# Redesigning a minibinder against a Cocleimonas ferredoxin subunit

The target is a Cocleimonas protein annotated as a nitrite reductase/ring-hydroxylating ferredoxin subunit, and this sequence may be just one domain of it.

Target sequence: MKKDSAVTNQFLCKLSDLEDLSCKGFTVDVKQNSSRIFIIRKGDDVFGYLNVCPHALAPLEWNPDDFLDENKEHIICSMHAAKFTIEEGVCIEGPCIGASLTSVNLVIKDGVIYLS

The starting design was a 94-residue minibinder: QSLLFSESGPMPYERFVRVFRELSPYLEEFDAEEFLEIFGSFPEEIRERFVEHATLSAASYRSYLEEGYTPREWAIWFLRSLAHILRKVLRRLQ

A model of the two together, with the target as the first chain:
Amino acid sequence: MKKDSAVTNQFLCKLSDLEDLSCKGFTVDVKQNSSRIFIIRKGDDVFGYLNVCPHALAPLEWNPDDFLDENKEHIICSMHAAKFTIEEGVCIEGPCIGASLTSVNLVIKDGVIYLS
Amino acid sequence: QSLLFSESGPMPYERFVRVFRELSPYLEEFDAEEFLEIFGSFPEEIRERFVEHATLSAASYRSYLEEGYTPREWAIWFLRSLAHILRKVLRRLQ
């Protein structure tokens, strides 16, 4: 009995669907609940977070699929302009220093991004 | 404080303008009248969405104070969020 029991990943998109420093939002199932997430491509890496600002408890974006500041250096929440690191989701500027976005686990397999 | 943070739905446009003008001195790089002129040029549905967003952003005031932020600090971040959104709207409208 050696069947791989882990094929529960949710398809999100292809890595090639994202340009460097581009973002995309999704509605996904997380622990039996429908949740909003977003992902960010940076180089060959992809980072994912729940779409909930830890202070305002609201979605981050004003325009669909647009989660970064003007210079594409940080994740920004539209509620109070709080900024978070792309790689870690840690607040580095704004009213939530010490807080973080909630990470989601992503897997890239054969050029396809899945929520795991 | 209660005048600025109505708990009944989105604030009327005139109240938004007054709140914005009252707070704008806290952020010196922020030209309030230039901002309001640009904002006033937006289509009505965009202005309404903006004011609704500003109302939600303003609702955090009490939470900020409980976390140890001053009213000045709150006002700065509130204004920066509005400037951020203004720039996002301008980019979409060309």

The site consisted mostly of target loops: one region running from H55 through W62 to E70, another at S78, M79 and H80, and a third from E93 to I97. Target strand residues I76 and A81 completed it. The binder faced this surface with helices 3 and 4 and the loop between them.

All structures here were predicted, and the binding outcomes were calculated from them rather than measured. Each candidate carried two substitutions in the binder and was compared with the running best, initially the starting design.

## S57K/K88I

The S57K/K88I variant was predicted to bind less tightly than the running best. On helix 3, S57 had hydrogen-bonded to target H80 and the M79 backbone. Lysine reached the target backbone at S78 and M79 but lost H80. On helix 4, isoleucine touched target N63 but gave up K88's salt bridge to target D66. New contacts from binder W77 and R80 apparently did not compensate.

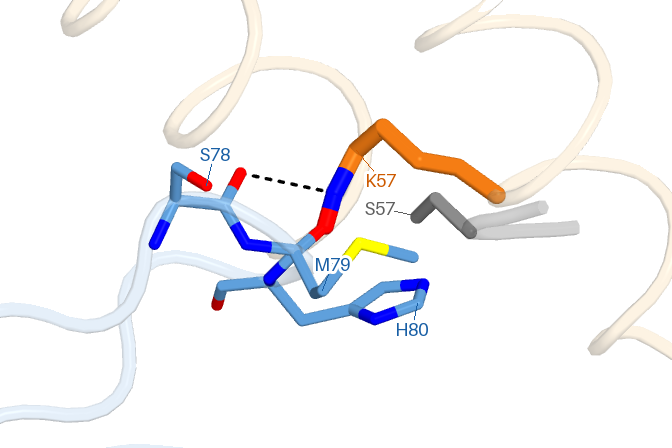
S57K beside target S78, M79 and H80, with the old side chain gray, the new one orange and target residues blue. In every panel, a dashed line is a polar contact in that particular model; the discussion ignores those that don't recur across predictions.

## R49V/H84N

R49V/H84N is worth a look because it severely impaired predicted binding. R49 on helix 3 had rested against target W62 and hydrogen-bonded to its backbone, while H84 on helix 4 had covered target I76 and S78. Both replacements were shorter and may have fallen out of reach, but the model could not place this binder reliably.

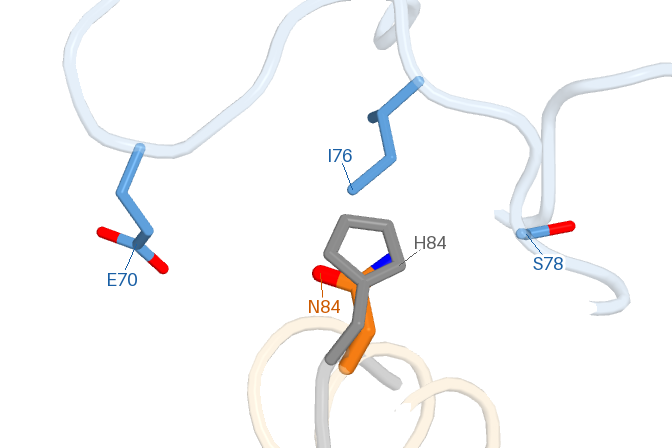
H84N with target E70, I76 and S78.

## W77S/R80F

Put simply, W77S/R80F made the binder stick far less tightly in the prediction. W77, on helix 4, had lain across target E93, G94 and P95, whereas R80 only grazed target A81. Losing the broad indole ring is the likelier explanation, although no dependable complex emerged to show it.

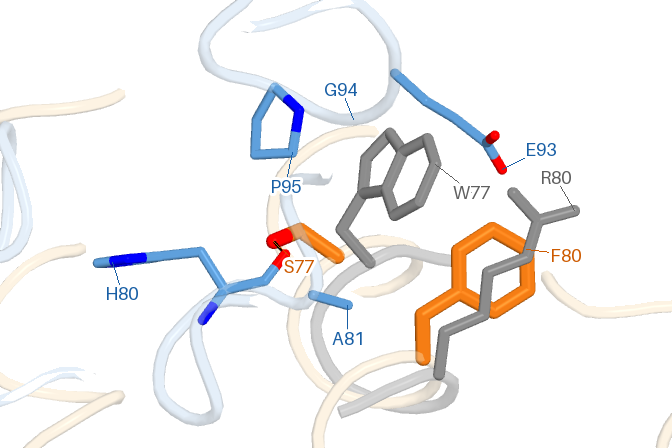
W77S/R80F with target H80, A81 and E93 through P95.

## H53N/I85W

The modelled H53N/I85W complex was much weaker than the running best, and its geometry was uncertain. H53 on helix 3 had touched target W62, S78 and M79 and hydrogen-bonded to the S78 backbone. I85 on helix 4 had met target W62 and S78. Asparagine may have underfilled this shared patch, or tryptophan may have overfilled it.

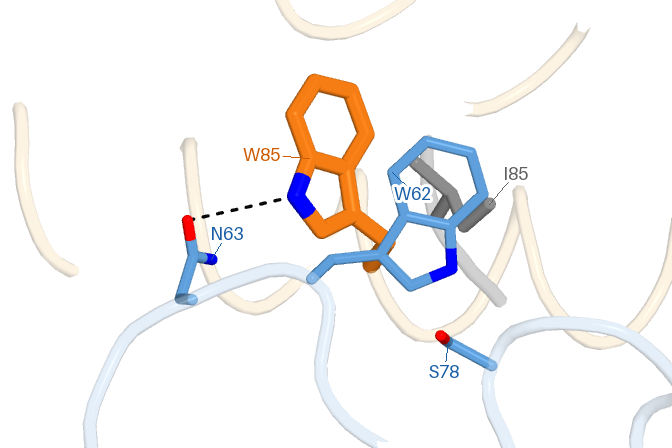
I85W with target W62, N63 and S78.

## F50Y/W77V

F50Y/W77V sharply reduced predicted binding and left no trustworthy binding mode. F50 on helix 3 had only brushed target W62, and tyrosine added just a hydroxyl. Valine, like serine earlier, removed the ring covering target G94 and P95, suggesting that hydrophobicity alone could not replace W77's flat surface.

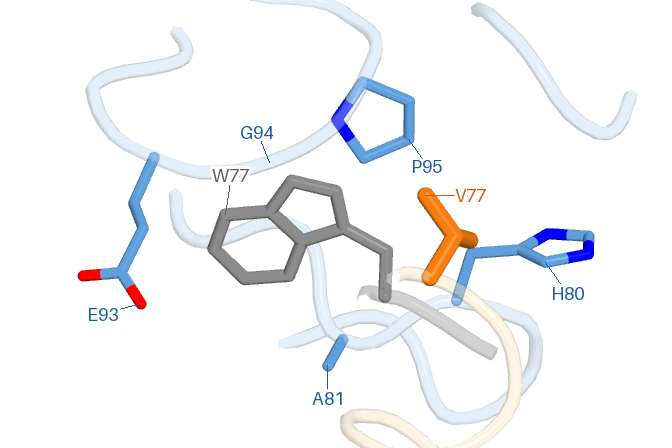
W77V with target H80, A81 and E93 through P95.

## R49L/S60N

R49L/S60N loosened the binder's predicted grip. Leucine still leaned on target W62 but could not make arginine's hydrogen bond to its backbone. Further along helix 3, asparagine traded S60's hydrogen bond to target H80 for glancing contacts with target H55, A56 and H80. Either missing bond could account for the decline.

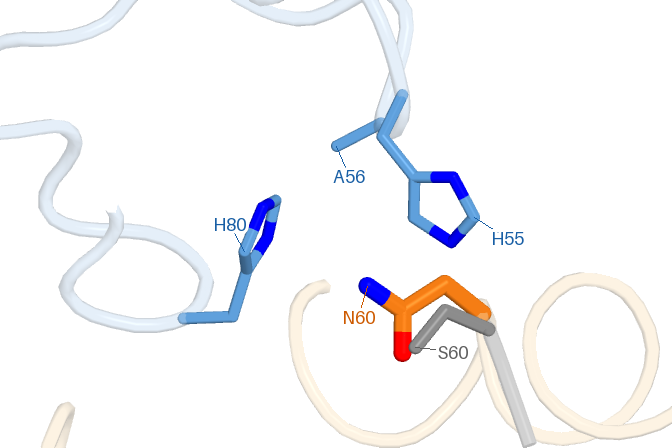
S60N with target H55, A56 and H80.

## F50V/Y64Q

The F50V/Y64Q variant was expected to bind about as tightly as the running best, which stayed in place. Valine made fuller contact with target W62 than F50 had. Y64, on helix 3, had nestled against target H55, H80 and P95, while glutamine kept only H55 and added a hydrogen bond to it. Binder I85 also lost target S78, so gains and losses may have cancelled.

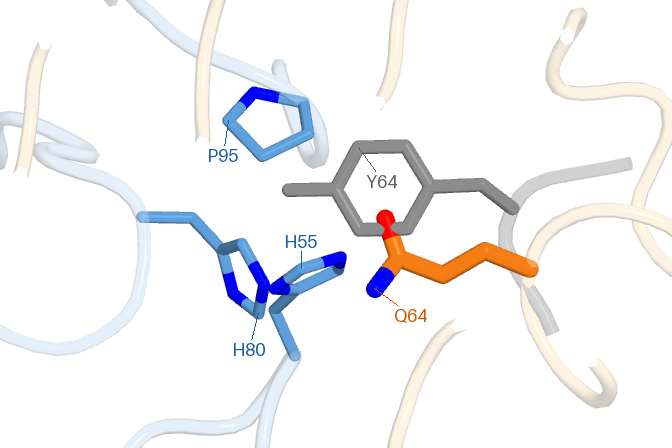
Y64Q with target H55, H80 and P95.

## H53Q/K88E

H53Q/K88E impaired predicted binding, though the complex was too uncertain to read contacts from. Glutamine removed the ring that had met target W62, S78 and M79. Glutamate put a negative charge where K88 had paired with target D66, making repulsion a plausible contributor.

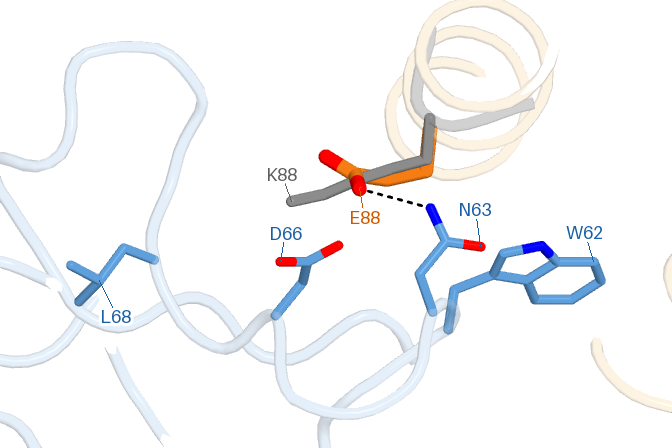
K88E with target W62, N63, D66 and L68.

## P12S/L82M

In short, P12S/L82M made the binder stick more tightly in the model, and it became the running best. Neither proline nor serine at loop position 12 made lasting target contact. On helix 4, methionine just reached target M79, which L82 had not. Binder S81 gained contact with target A81, while binder H84 lost target S78. These small shifts did not clearly explain the gain.

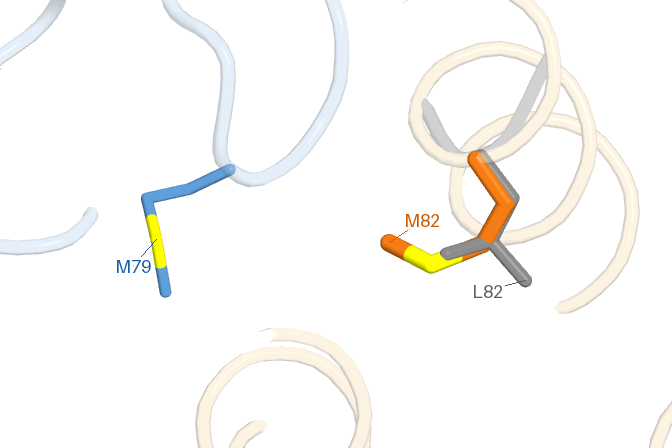
L82M with target M79.

## I85V/R91E

The I85V/R91E complex was computed to be tighter than the running best, and both substitutions were carried forward. Valine kept target W62 but let go of S78. R91, on helix 4, had by then formed a salt bridge with target E70, whereas glutamate sat near the like-charged target D66, which hardly explains an improvement.

Elsewhere, binder L56 and S57 gained packing against target M79, and binder Y69 gained a hydrogen bond to the target I97 backbone. The binder may have settled more snugly overall.

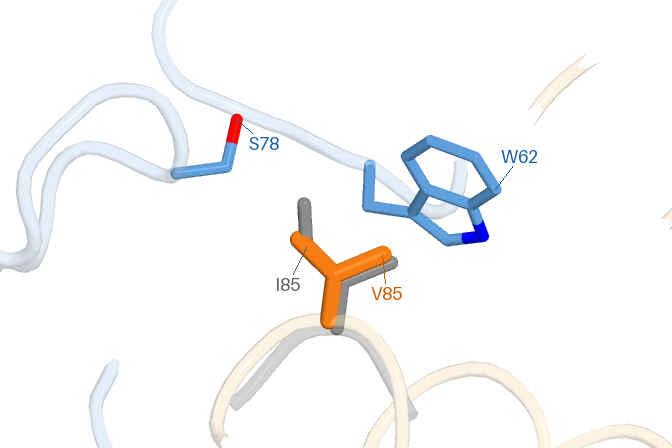
I85V with target W62 and S78.

## R80L/H84N

R80L/H84N deserves a look because it weakened predicted binding. Leucine, like R80, only skimmed target A81. Asparagine barely reached target I76, where H84 had packed against both I76 and S78, and binder W77 lost target A81 and E93. This second setback involving H84N suggested that the ring supplied useful surface.

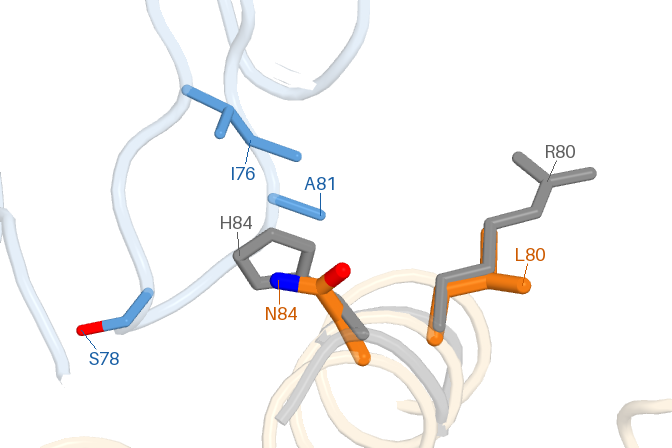
R80L/H84N with target I76, S78 and A81.

## Y64H/V85Y

Y64H/V85Y left the binder with a far weaker predicted hold and no reliable placement. Histidine offered a smaller, more polar ring to target H55, H80 and P95. Since glutamine had been tolerated there, crowding from tyrosine at 85, beside target W62, seemed the stronger suspect.

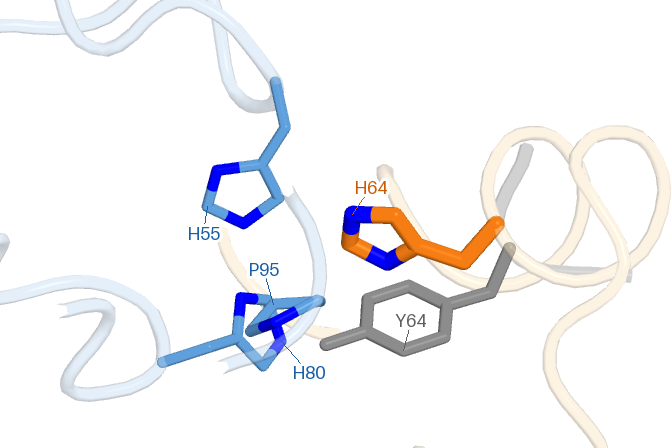
Y64H with target H55, H80 and P95.

## S81N/R87Q

The S81N/R87Q variant was predicted to bind far less tightly than the running best, with its position on the target unresolved. S81 on helix 4 had tucked against target H80 and A81 while hydrogen-bonding to the M79 backbone. R87 by then only grazed target E70, so a lack of room for asparagine seemed the likelier cause.

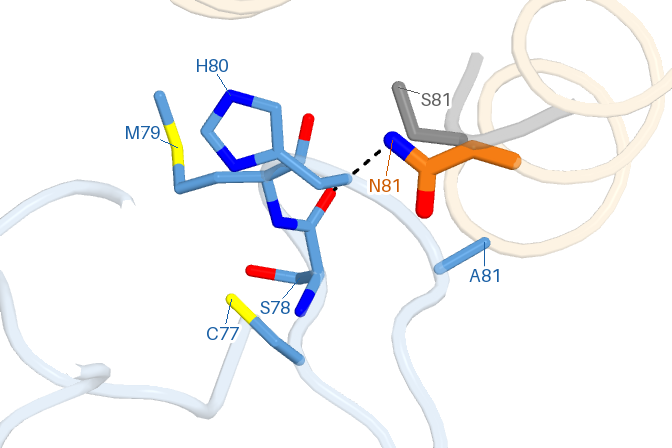
S81N with target residues C77 through A81.

## S57M/K88R

S57M/K88R greatly impaired computed binding. Methionine packed against target M79 and H80 but lost all of S57's hydrogen bonds. Arginine preserved the salt bridge to target D66 and gained a bond to the L68 backbone, though it lost W62. Binder S81 gained a bond to the target S78 backbone but lost target A81. Together with S57K, this hinted that long side chains suited position 57 poorly, although position 88 changed both times.

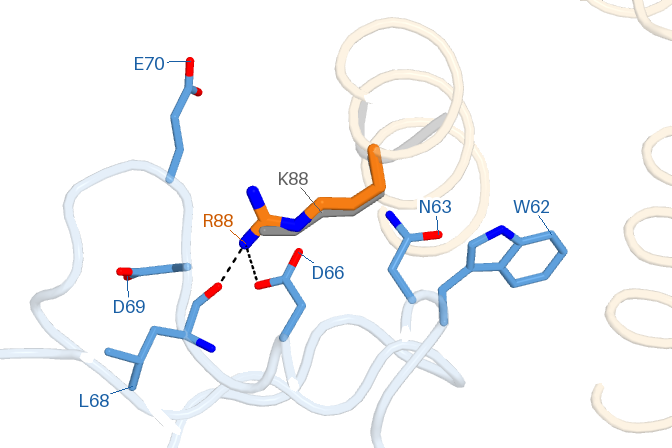
K88R with target W62, N63, D66 and L68 through E70.

## E67K/V85A

Simply put, E67K/V85A made the modelled binder stick much less tightly. E67 on helix 3 had hydrogen-bonded to target H55, whereas lysine only brushed target I97. Alanine still touched target W62, but binder L56 and S57 lost their packing on target M79, and binder W77 lost target A81. The loosening thus spread beyond the substituted positions.

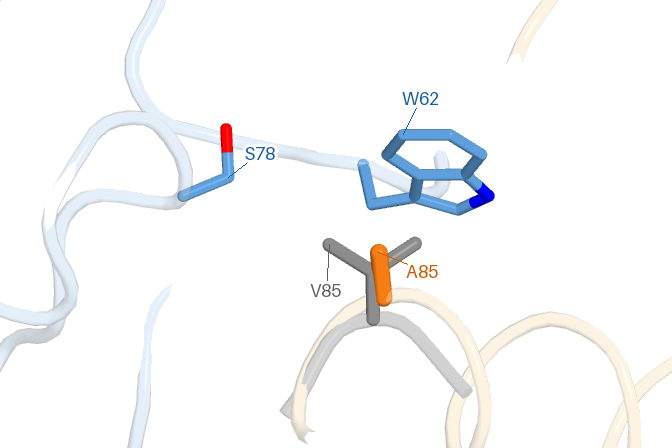
V85A with target W62 and S78.

## Y69A/S81A

The Y69A/S81A variant matched the running best in predicted binding and was not carried forward. In the loop between helices 3 and 4, Y69 had covered target P95 and I97 and hydrogen-bonded to the C96 and I97 backbone, all of which alanine lost. Alanine at 81 still fitted against target H80 and A81, without serine's hydrogen bond. Either these lost contacts mattered little, or one substitution offset the other.

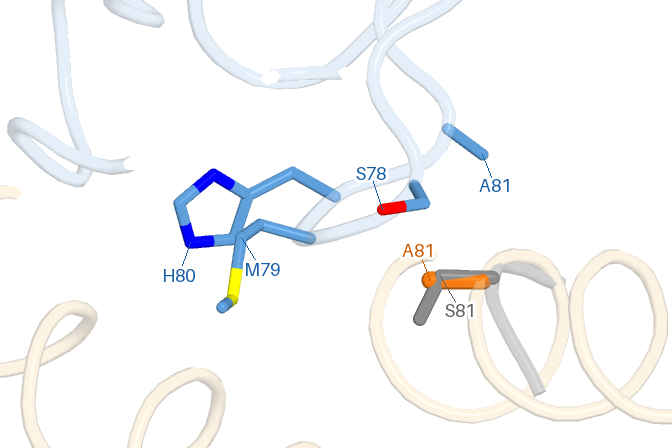
S81A with target S78, M79, H80 and A81.

## F50Q/M82L

F50Q/M82L merits a look because it cut predicted binding sharply. Glutamine contacted target W62 more fully than F50 had, while the return to leucine removed the light touch on target M79. Binder S57 lost packing on target M79, and binder S81 lost target A81. Support between the binder's helices may have suffered, but the contacts alone did not explain so large a drop.

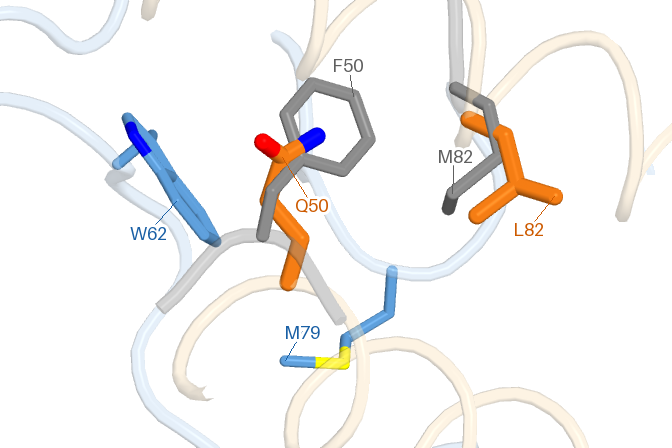
F50Q/M82L with target W62 and M79.

## S81Q/V85N

With S81Q/V85N, the predicted grip was far weaker and no convincing complex formed. Glutamine added bulk where serine and alanine had fitted against target H80 and A81, echoing S81N. Asparagine replaced valine's nonpolar contact with target W62 with a polar amide. Either could have disrupted helix 4's fit.

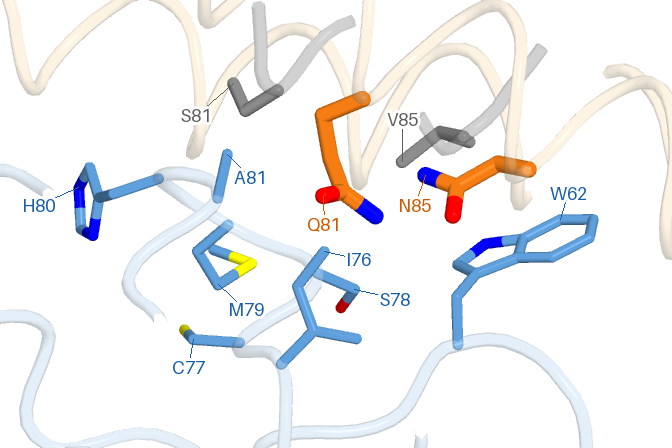
S81Q/V85N with target W62 and residues I76 through A81.

## Y64F/S81A

The Y64F/S81A variant was predicted to bind more tightly than the running best and replaced it. Phenylalanine retained all of tyrosine's packing on target H55, H80 and P95. Alanine again fitted against target H80 and A81, although binder W77 lost target A81 and E93. Each substitution removed a hydroxyl, which may have made these surfaces cheaper to bury, but neither was tested alone.

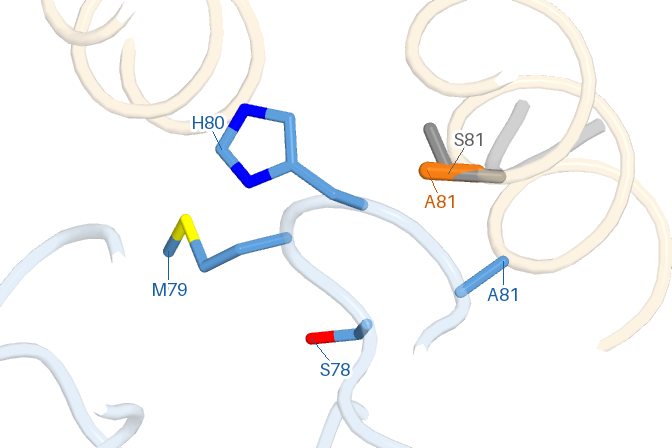
S81A with target S78, M79, H80 and A81.

## What this target wants from a binder

The overall best design carried P12S/Y64F/S81A/L82M/I85V/R91E. It had a confidently modelled interface and far better predicted binding than the starting design.

Final sequence: QSLLFSESGPMSYERFVRVFRELSPYLEEFDAEEFLEIFGSFPEEIRERFVEHATLSAASYRSFLEEGYTPREWAIWFLRAMAHVLRKVLERLQ

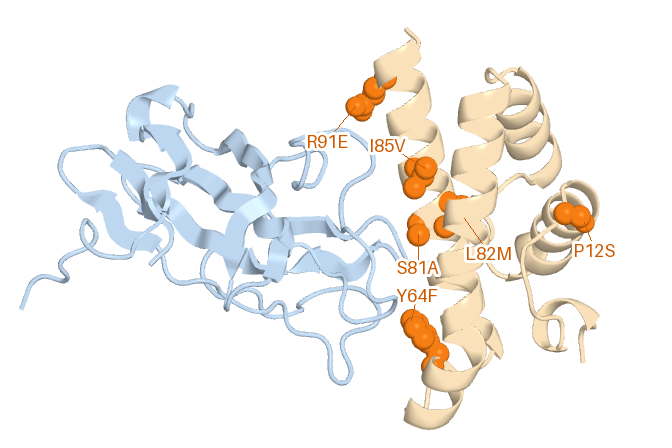
The final complex, with the target pale blue, the binder pale orange and side chains that differ from the start as orange spheres.

Because substitutions came in pairs, the preferences at single positions remain inferences. Around target S78, M79 and H80, the predictions favored small side chains: serines at binder positions 57 and 60 for hydrogen bonding, and alanine or serine at 81. Larger rings flanked them, with binder H53 on target W62, S78 and M79, binder H84 on target I76 and S78, binder F64 on target H55, H80 and P95, and binder W77 on target G94 and P95.

Target W62 was best served by a medium-sized hydrophobic residue at binder position 85, with arginine at 49 bonding to the target backbone. Lysine at 88 suited target D66. Binder Y69 made several contacts but could be removed alongside S81A at no net predicted cost, and the favored design tolerated binder E91 near target D66.

The predictions argued against enlarging binder positions 57, 60 or 81, removing the rings at 53, 77 or 84, reversing the charge at 88, or putting an aromatic, polar or very small residue at 85. Overall, they favored modest changes that preserved a close fit around target W62, M79 and H80.